The nanobody covered a patch of strands and adjoining loops on a DUF427 domain-containing protein from leotiomyceta, a surface that mixes small polar side chains with aromatic, aliphatic and charged ones.

Target sequence: MPHVTATFNGKVIAEAEKWEYVEGNIYFPPDSVDQSVLSKSRLTTSCPWKGMASYYNINVDGKEAQDAAWYYPEPLTDKAAPIKDHVAFCR

Starting nanobody: EVQLQASGGGLVQAGGSLRLSCAASRSFFIFYTMGWYRQAPGKQRELVASITSDGRTNYPDSVKGRFAISRDNAENTVYLQMNSLKPEDTAVYYCNTRVRAGGEFWGQGTQVTVSS

Here is the predicted structure of the unmutated complex.
Amino acid sequence: MPHVTATFNGKVIAEAEKWEYVEGNIYFPPDSVDQSVLSKSRLTTSCPWKGMASYYNINVDGKEAQDAAWYYPEPLTDKAAPIKDHVAFCR
Amino acid sequence: EVQLQASGGGLVQAGGSLRLSCAASRSFFIFYTMGWYRQAPGKQRELVASITSDGRTNYPDSVKGRFAISRDNAENTVYLQMNSLKPEDTAVYYCNTRVRAGGEFWGQGTQVTVSS
């Protein structure tokens, strides 16, 4: 698999050698993500087969993007199990 | 929770114009498509305009050339400009979105009535 990175405000905030690709979004394993730049958002959205997405805000060097990342803590279906707790980022 | 609020409906004479607005409670970056649908009494809800995150638009033939969808990412708002209105455009108009994570969300309707 190709090496992938996510960058925000000039900083690499996630990078992985193995990742999931679902509906055009890269899902980073949770241990590949810089948790220090993420804070919990109150936003949730529901997907019929992936379940309830929870969201993060990203803050790097004073620049903030609200609701700019999401993950599925409790995947709804077996098909979604591989992305449990993986983090995807808005582009 | 994503909330969409549609407004701008009303009564207008045939040949007239209206501009509908749909304000989102969240930043447009979580959305990948926005759309306007309408439903007349006794009819199925039908798409009248859609716009993708990269700005591509789509219209059915019944409104093409008369309706224009646009988005304002700074205001988290999508507009539907309706020109050359006809009585057959009378309907409740709804805005809709799909979020990038997955899932589909609908706003409340706004009534458009076109008198002859």
């Amino acid at each position: 698999m190709p090496h992938v990175t996510a960058t925000f405000n000039g900083k690499v905030i996630a990078e992985a050698e193995k990742w999931e690709y679902v509906e055009g979004n890269i899902y980073f394993p949770p241990d590949s993500v810089d948790q220090s730049v993420l804070s919990k958002s109150r936003l949730t959205t529901s997907c019929p087969w992936k379940g309830m997405a929870s969201y993060y805000n990203i803050n790097v060097d004073g620049k903030e993007a609200q609701d700019a990342a999401w993950y599925y803590p409790e995947p709804l279906t077996d098909k979604a199990a591989p992305i449990k707790d993986h983090v995807a980022f808005c582009r | 929770e994503v909330q969409l609020q549609a407004s701008g409906g009303g009564l207008v004479q045939a040949g007239g114009s209206l501009r509908l607005s749909c304000a989102a409670s969240r930043s447009f970056f979580i959305f990948y498509t926005m759309g306007w649908y309408r439903q007349a009494p006794g009819k199925q809800r039908e798409l009248v305009a859609s716009i993708t995150s990269d700005g591509r638009t789509n219209y059915p033939d019944s409104v093409k050339g008369r309706f224009a969808i646009s988005r304002d990412n700074a205001e988290n708002t999508v507009y539907l400009q309706m020109n050359s209105l006809k009585p057959e455009d009378t309907a409740v108009y709804y805005c809709n979105t799909r979020v990038r994570a997955g899932g589909e969300f609908w706003g409340q309707g706004t009534q458009v009535t076109v008198s002859s």

All structures and outcomes here were computed, and none has been checked by experiment. Numbering is sequential along each chain and follows no antibody scheme.

In the starting CDR1, R26 lay against target L43 and formed a salt bridge with target D67, which binder I30 also touched. In CDR3, V99 and F105 rested on target T45, while binder R100 and A101 met target W70 and made backbone hydrogen bonds nearby.

## Variant 1: positions 29 and 102

F to Y at position 29, with G to A at position 102, was predicted to be severely damaging. Binder F29 had grazed target C90, and binder G102 had skimmed target T45, S46, C47, K50 and Y72. The variant could not be placed reliably. There may be no room for a methyl at 102, although the new hydroxyl at 29 could also be responsible.

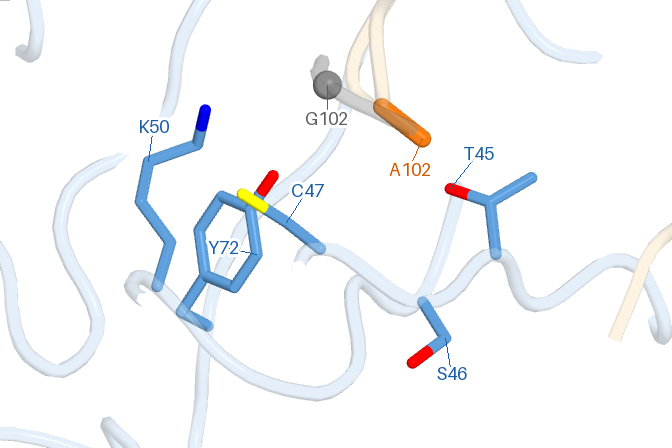
G to A at position 102, with the old residue gray, the new one orange and target T45, S46, C47, K50 and Y72 blue. Here and below, any dashes link polar atoms that lie close in one sampled model; the text goes by what most predictions agree on, which may be fewer bonds.

## Variant 2: position 30

I to L at position 30 was expected to reduce affinity. Isoleucine had leaned on target D67, whereas leucine gave no dependable binding mode. The two are similarly hydrophobic, so the position of the branch may have mattered.

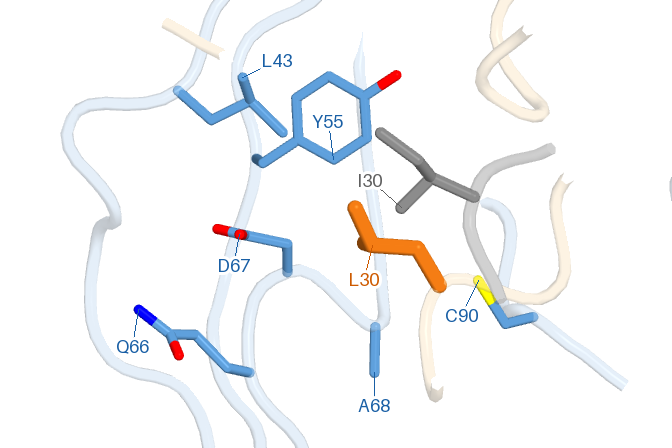
I to L at position 30, with target L43, D67 and C90.

## Variant 3: position 100

R to A at position 100 made the nanobody far less likely to bind, by the model. Arginine had packed against target W70 and C90, with its backbone hydrogen-bonded to target N25. Alanine could offer the same backbone bond, yet its placement was uncertain, suggesting that the side-chain packing was needed.

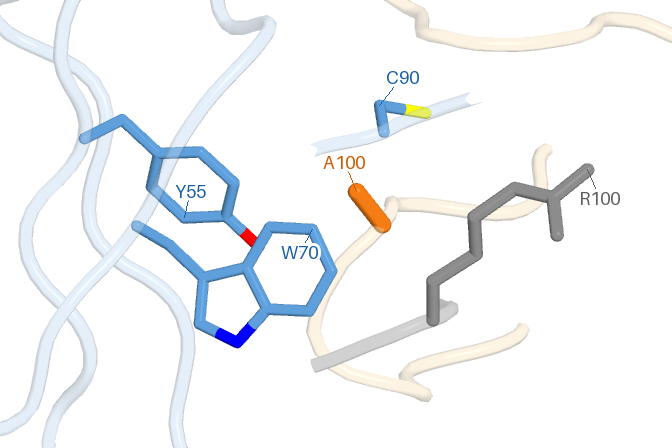
R to A at position 100, with target Y55, W70 and C90.

## Variant 4: positions 100 and 101

R to P at position 100 and A to V at position 101 were predicted to destabilize the complex greatly. Binder A101 had sat against target W70, its backbone bonded to target K50 and Y72. No convincing arrangement remained. Proline removes a backbone NH as well as arginine's reach, and valine adds a branch; either could have disrupted this segment.

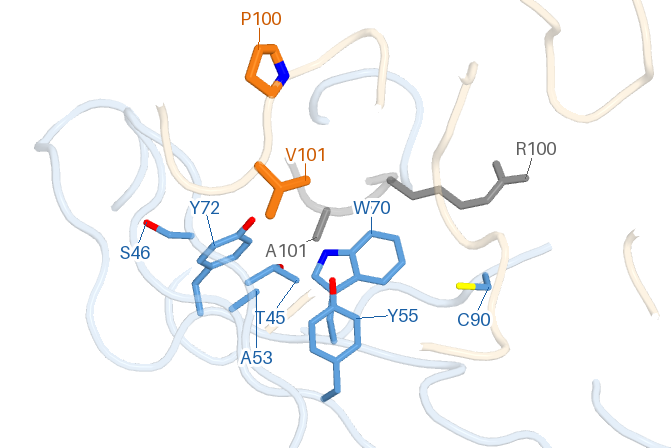
R to P at position 100 and A to V at position 101, laid onto the earlier pose beside target W70, Y72 and C90.

## Variant 5: position 99

V to P at position 99 was predicted to be advantageous, and this variant became the current lead. Proline rested on target T45 just as valine had, so the contacts do not explain the gain. Its ring may have held CDR3 closer to the bound shape.

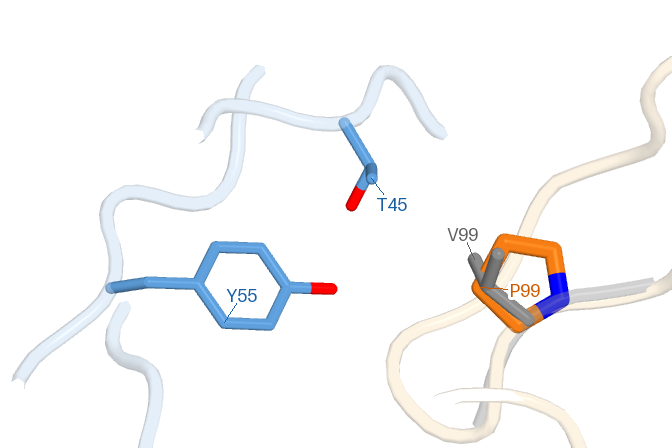
V to P at position 99, with target T45 and Y55.

## Variant 6: positions 101 and 103

A to N at position 101, with G to F at position 103, was expected to reduce affinity sharply. Alanine had fitted against target W70, and glycine had brushed target S46, C47 and P48. With both enlarged, the nanobody found no clear position, perhaps because the loop could no longer approach the surface.

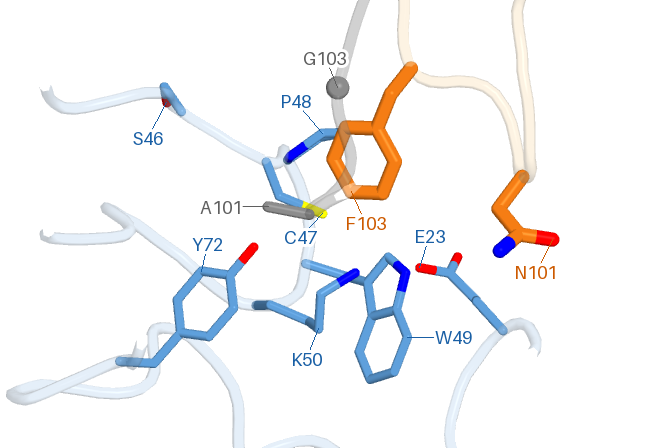
A to N at position 101 and G to F at position 103, laid onto the earlier pose beside target S46, P48, K50 and Y72.

## Variant 7: positions 33 and 105

T to R at position 33 and F to Y at position 105 were predicted to stabilize the complex, and both were carried forward. Tyrosine kept the ring contact with target T45 and added a hydrogen bond to the backbone of target S46. Position 33 made no consistent target contact before or after. The hydroxyl is the likelier explanation, but neither mutation was tested alone.

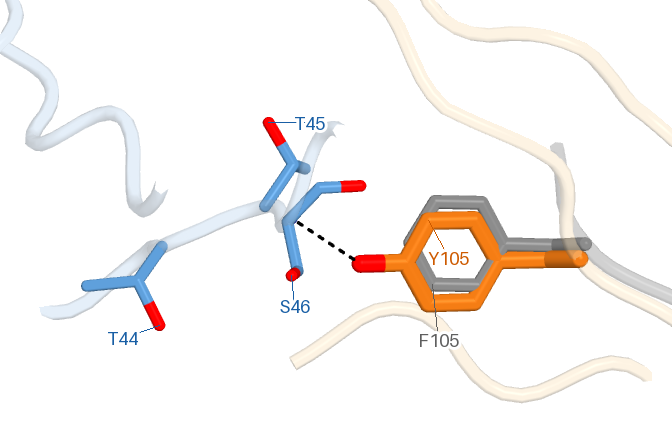
F to Y at position 105, with target T44, T45 and S46.

## Variant 8: position 103

G to A at position 103 was predicted to be highly damaging. Glycine had only lightly touched target S46, C47 and P48, yet one added methyl left no trustworthy complex. Either space was tight or the loop needed backbone angles that favor glycine.

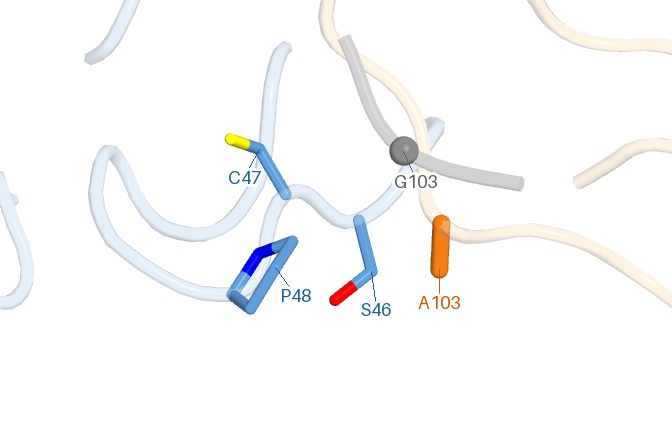
G to A at position 103, laid onto the earlier pose beside target S46, C47 and P48.

## Variant 9: positions 99 and 100

With P to N at position 99 and R to G at position 100, the nanobody was much less likely to bind, by the model. Proline had met target T45, and arginine target W70 and C90; their replacements could not be located with confidence. The pair probably both loosened the loop and removed packing surface.

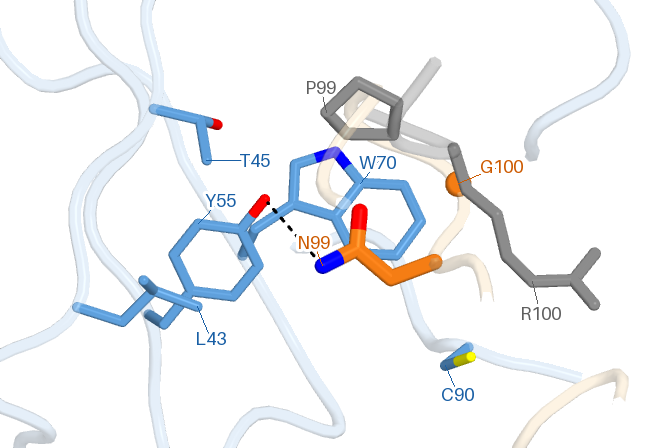
P to N at position 99 and R to G at position 100, with target T45, W70 and C90.

## Variant 10: positions 100 and 101

R to H at position 100 plus A to P at position 101 was predicted to destabilize the complex severely. The original pair had made backbone bonds to target N25, K50 and Y72, whereas the variant had no well-defined pose. Proline may have distorted that backbone, and histidine may have packed less well.

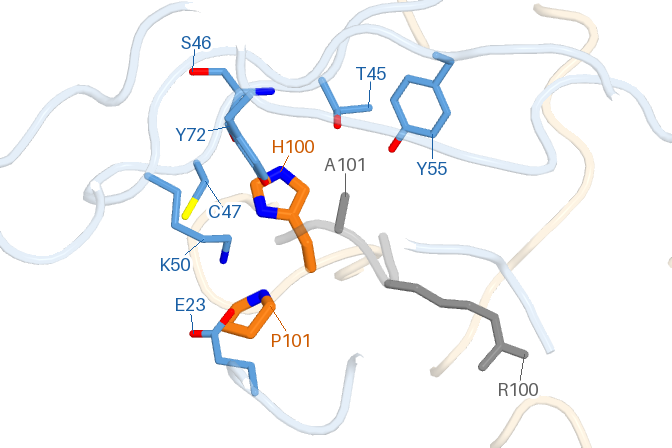
R to H at position 100 and A to P at position 101, laid onto the earlier pose beside target K50, Y55 and Y72.

## Variant 11: positions 100 and 101

R to F at position 100, with A to P at position 101, was expected to reduce affinity greatly. Both original residues had engaged target W70, and no credible placement survived their exchange. With proline alongside, this said little about phenylalanine itself.

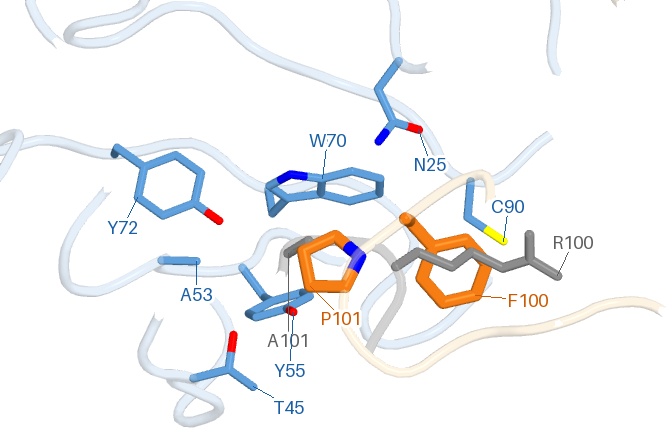
R to F at position 100 and A to P at position 101, with target N25, W70, Y72 and C90.

## Variant 12: position 100

R to W at position 100 was expected to enhance affinity, and it joined the current lead. Tryptophan preserved the backbone bond to target N25 and the packing against W70 and C90, and also reached target R91, although binder P99 lost its contact with target T45. The broad indole plausibly suited this patch while removing a positive charge near the target arginine.

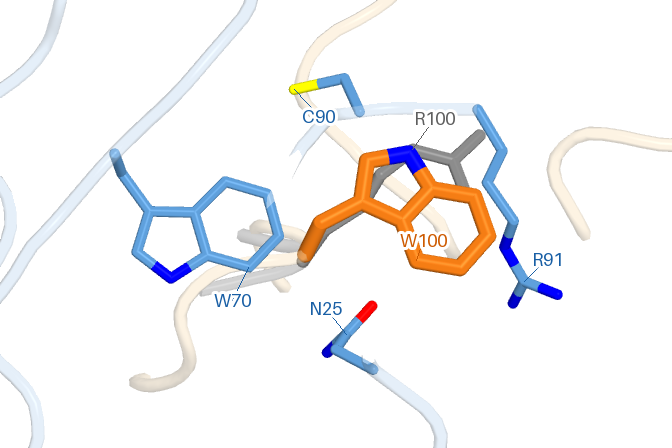
R to W at position 100, with target N25, W70, C90 and R91.

## Variant 13: positions 102 and 105

G to L at position 102 and Y to S at position 105 were predicted to be very damaging. Glycine had run close along the target, and tyrosine had engaged target T45 and S46. The new interface was undetermined; crowding by leucine, loss of the ring and its hydrogen bond, or both could be the cause.

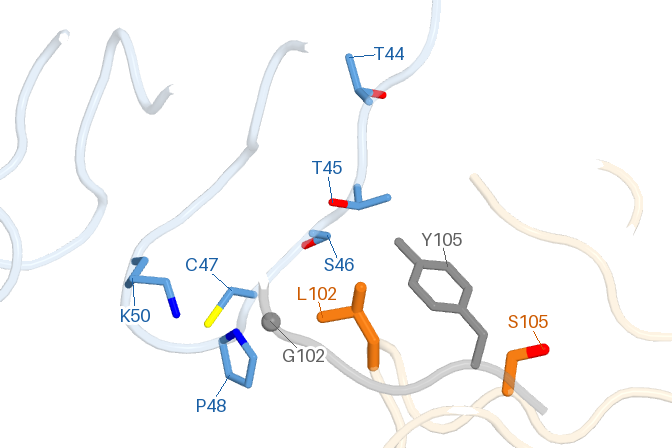
G to L at position 102 and Y to S at position 105, laid onto the earlier pose beside target T45, S46 and K50.

## Variant 14: position 100

W to H at position 100 left the nanobody far less likely to bind, by the model. Tryptophan had spanned target W70, C90 and R91, whereas histidine yielded no reliable pose. Its smaller, more polar ring presumably covered too little of that surface.

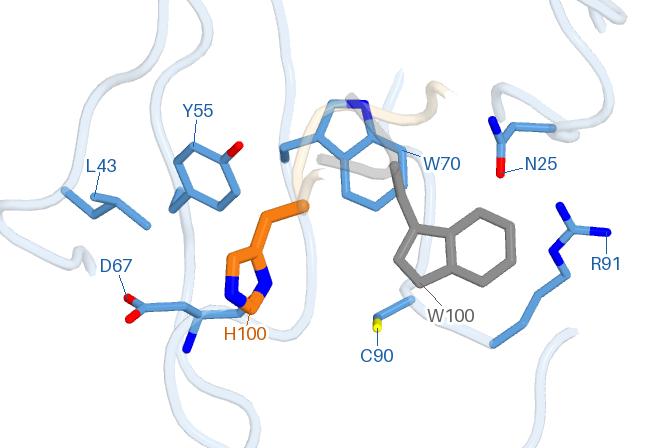
W to H at position 100, with target N25, W70, C90 and R91.

## Variant 15: positions 26 and 29

R to V at position 26 and F to S at position 29 were predicted to be advantageous, and both entered the current lead. Valine gave up the salt bridge to target D67 and only grazed target L43. Phenylalanine had by then packed against target A68 and C90, whereas serine just brushed Q66 and C90. Binder I30, however, gained packing against target L43. Smaller neighbors may have let CDR1 resettle, though the contacts explain the gain only in part.

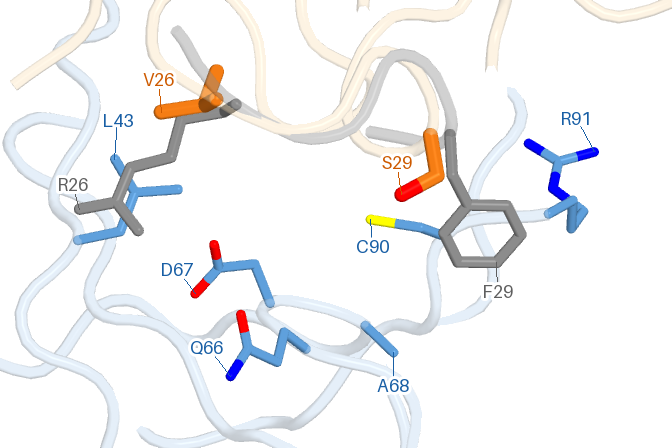
R to V at position 26 and F to S at position 29, with target L43, Q66, D67, A68 and C90.

## Variant 16: position 101

A to I at position 101 was predicted to destabilize the complex greatly. Alanine had tucked against target W70 while bonding through its backbone to target K50 and Y72. The isoleucine variant could not be confidently placed, probably because its bulk kept the backbone from those partners.

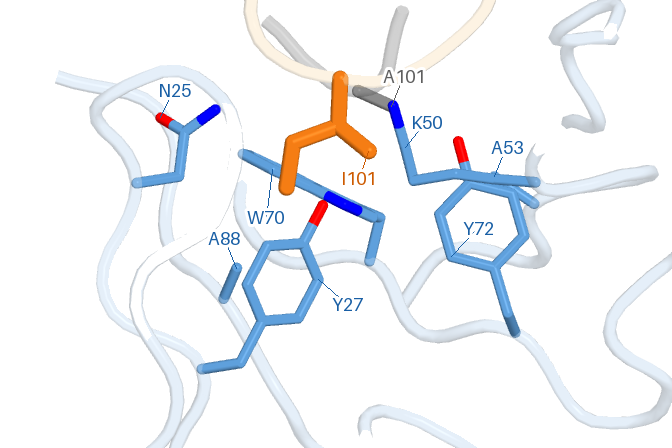
A to I at position 101, laid onto the earlier pose beside target K50, W70 and Y72.

## Variant 17: positions 30 and 100

I to K at position 30, with W to M at position 100, was expected to reduce affinity sharply. Lysine kept the contact with target C90 but traded L43 for D67 and a hydrogen bond to the Q66 backbone, while binder V26 settled onto target L43. Methionine retained target N25, W70 and C90 but lost R91. The new contacts apparently did not repay the lost packing, though the two mutations' shares are unknown.

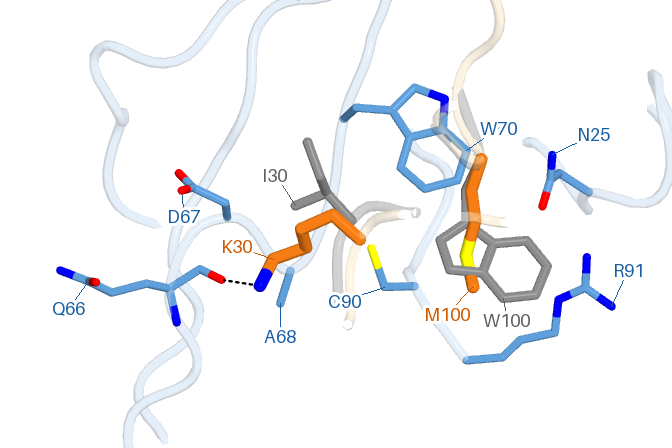
I to K at position 30 and W to M at position 100, with target Q66, D67, W70, C90 and R91.

## What the predictions favor

The best design was variant 15, carrying V26, S29, R33, P99, W100 and Y105. By the model, it was far more likely to bind than the starting nanobody, and its interface was confidently predicted, with binder P99 again resting on target T45.

Final nanobody: EVQLQASGGGLVQAGGSLRLSCAASVSFSIFYRMGWYRQAPGKQRELVASITSDGRTNYPDSVKGRFAISRDNAENTVYLQMNSLKPEDTAVYYCNTRPWAGGEYWGQGTQVTVSS

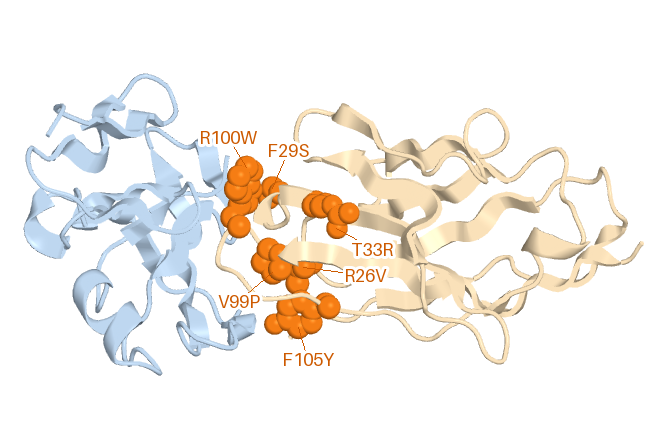
The whole final complex, with the target pale blue, the binder pale orange and side chains that differ from the start as orange spheres.

The predictions favor an interface carried mainly by CDR3: proline at 99 against target T45, tryptophan at 100 across target W70, C90 and R91, and probably tyrosine at 105 to reach the target S46 backbone. They favor alanine at 101 and glycine at 103, and less certainly at 102, apparently so that the loop can make its backbone bonds to target N25, K50 and Y72. In CDR1 they favor isoleucine at 30 against target L43 and C90, while the salt bridge from position 26 appeared dispensable. They disfavor alanine or histidine at 100, replacing the isoleucine at 30, and added bulk from 101 to 103.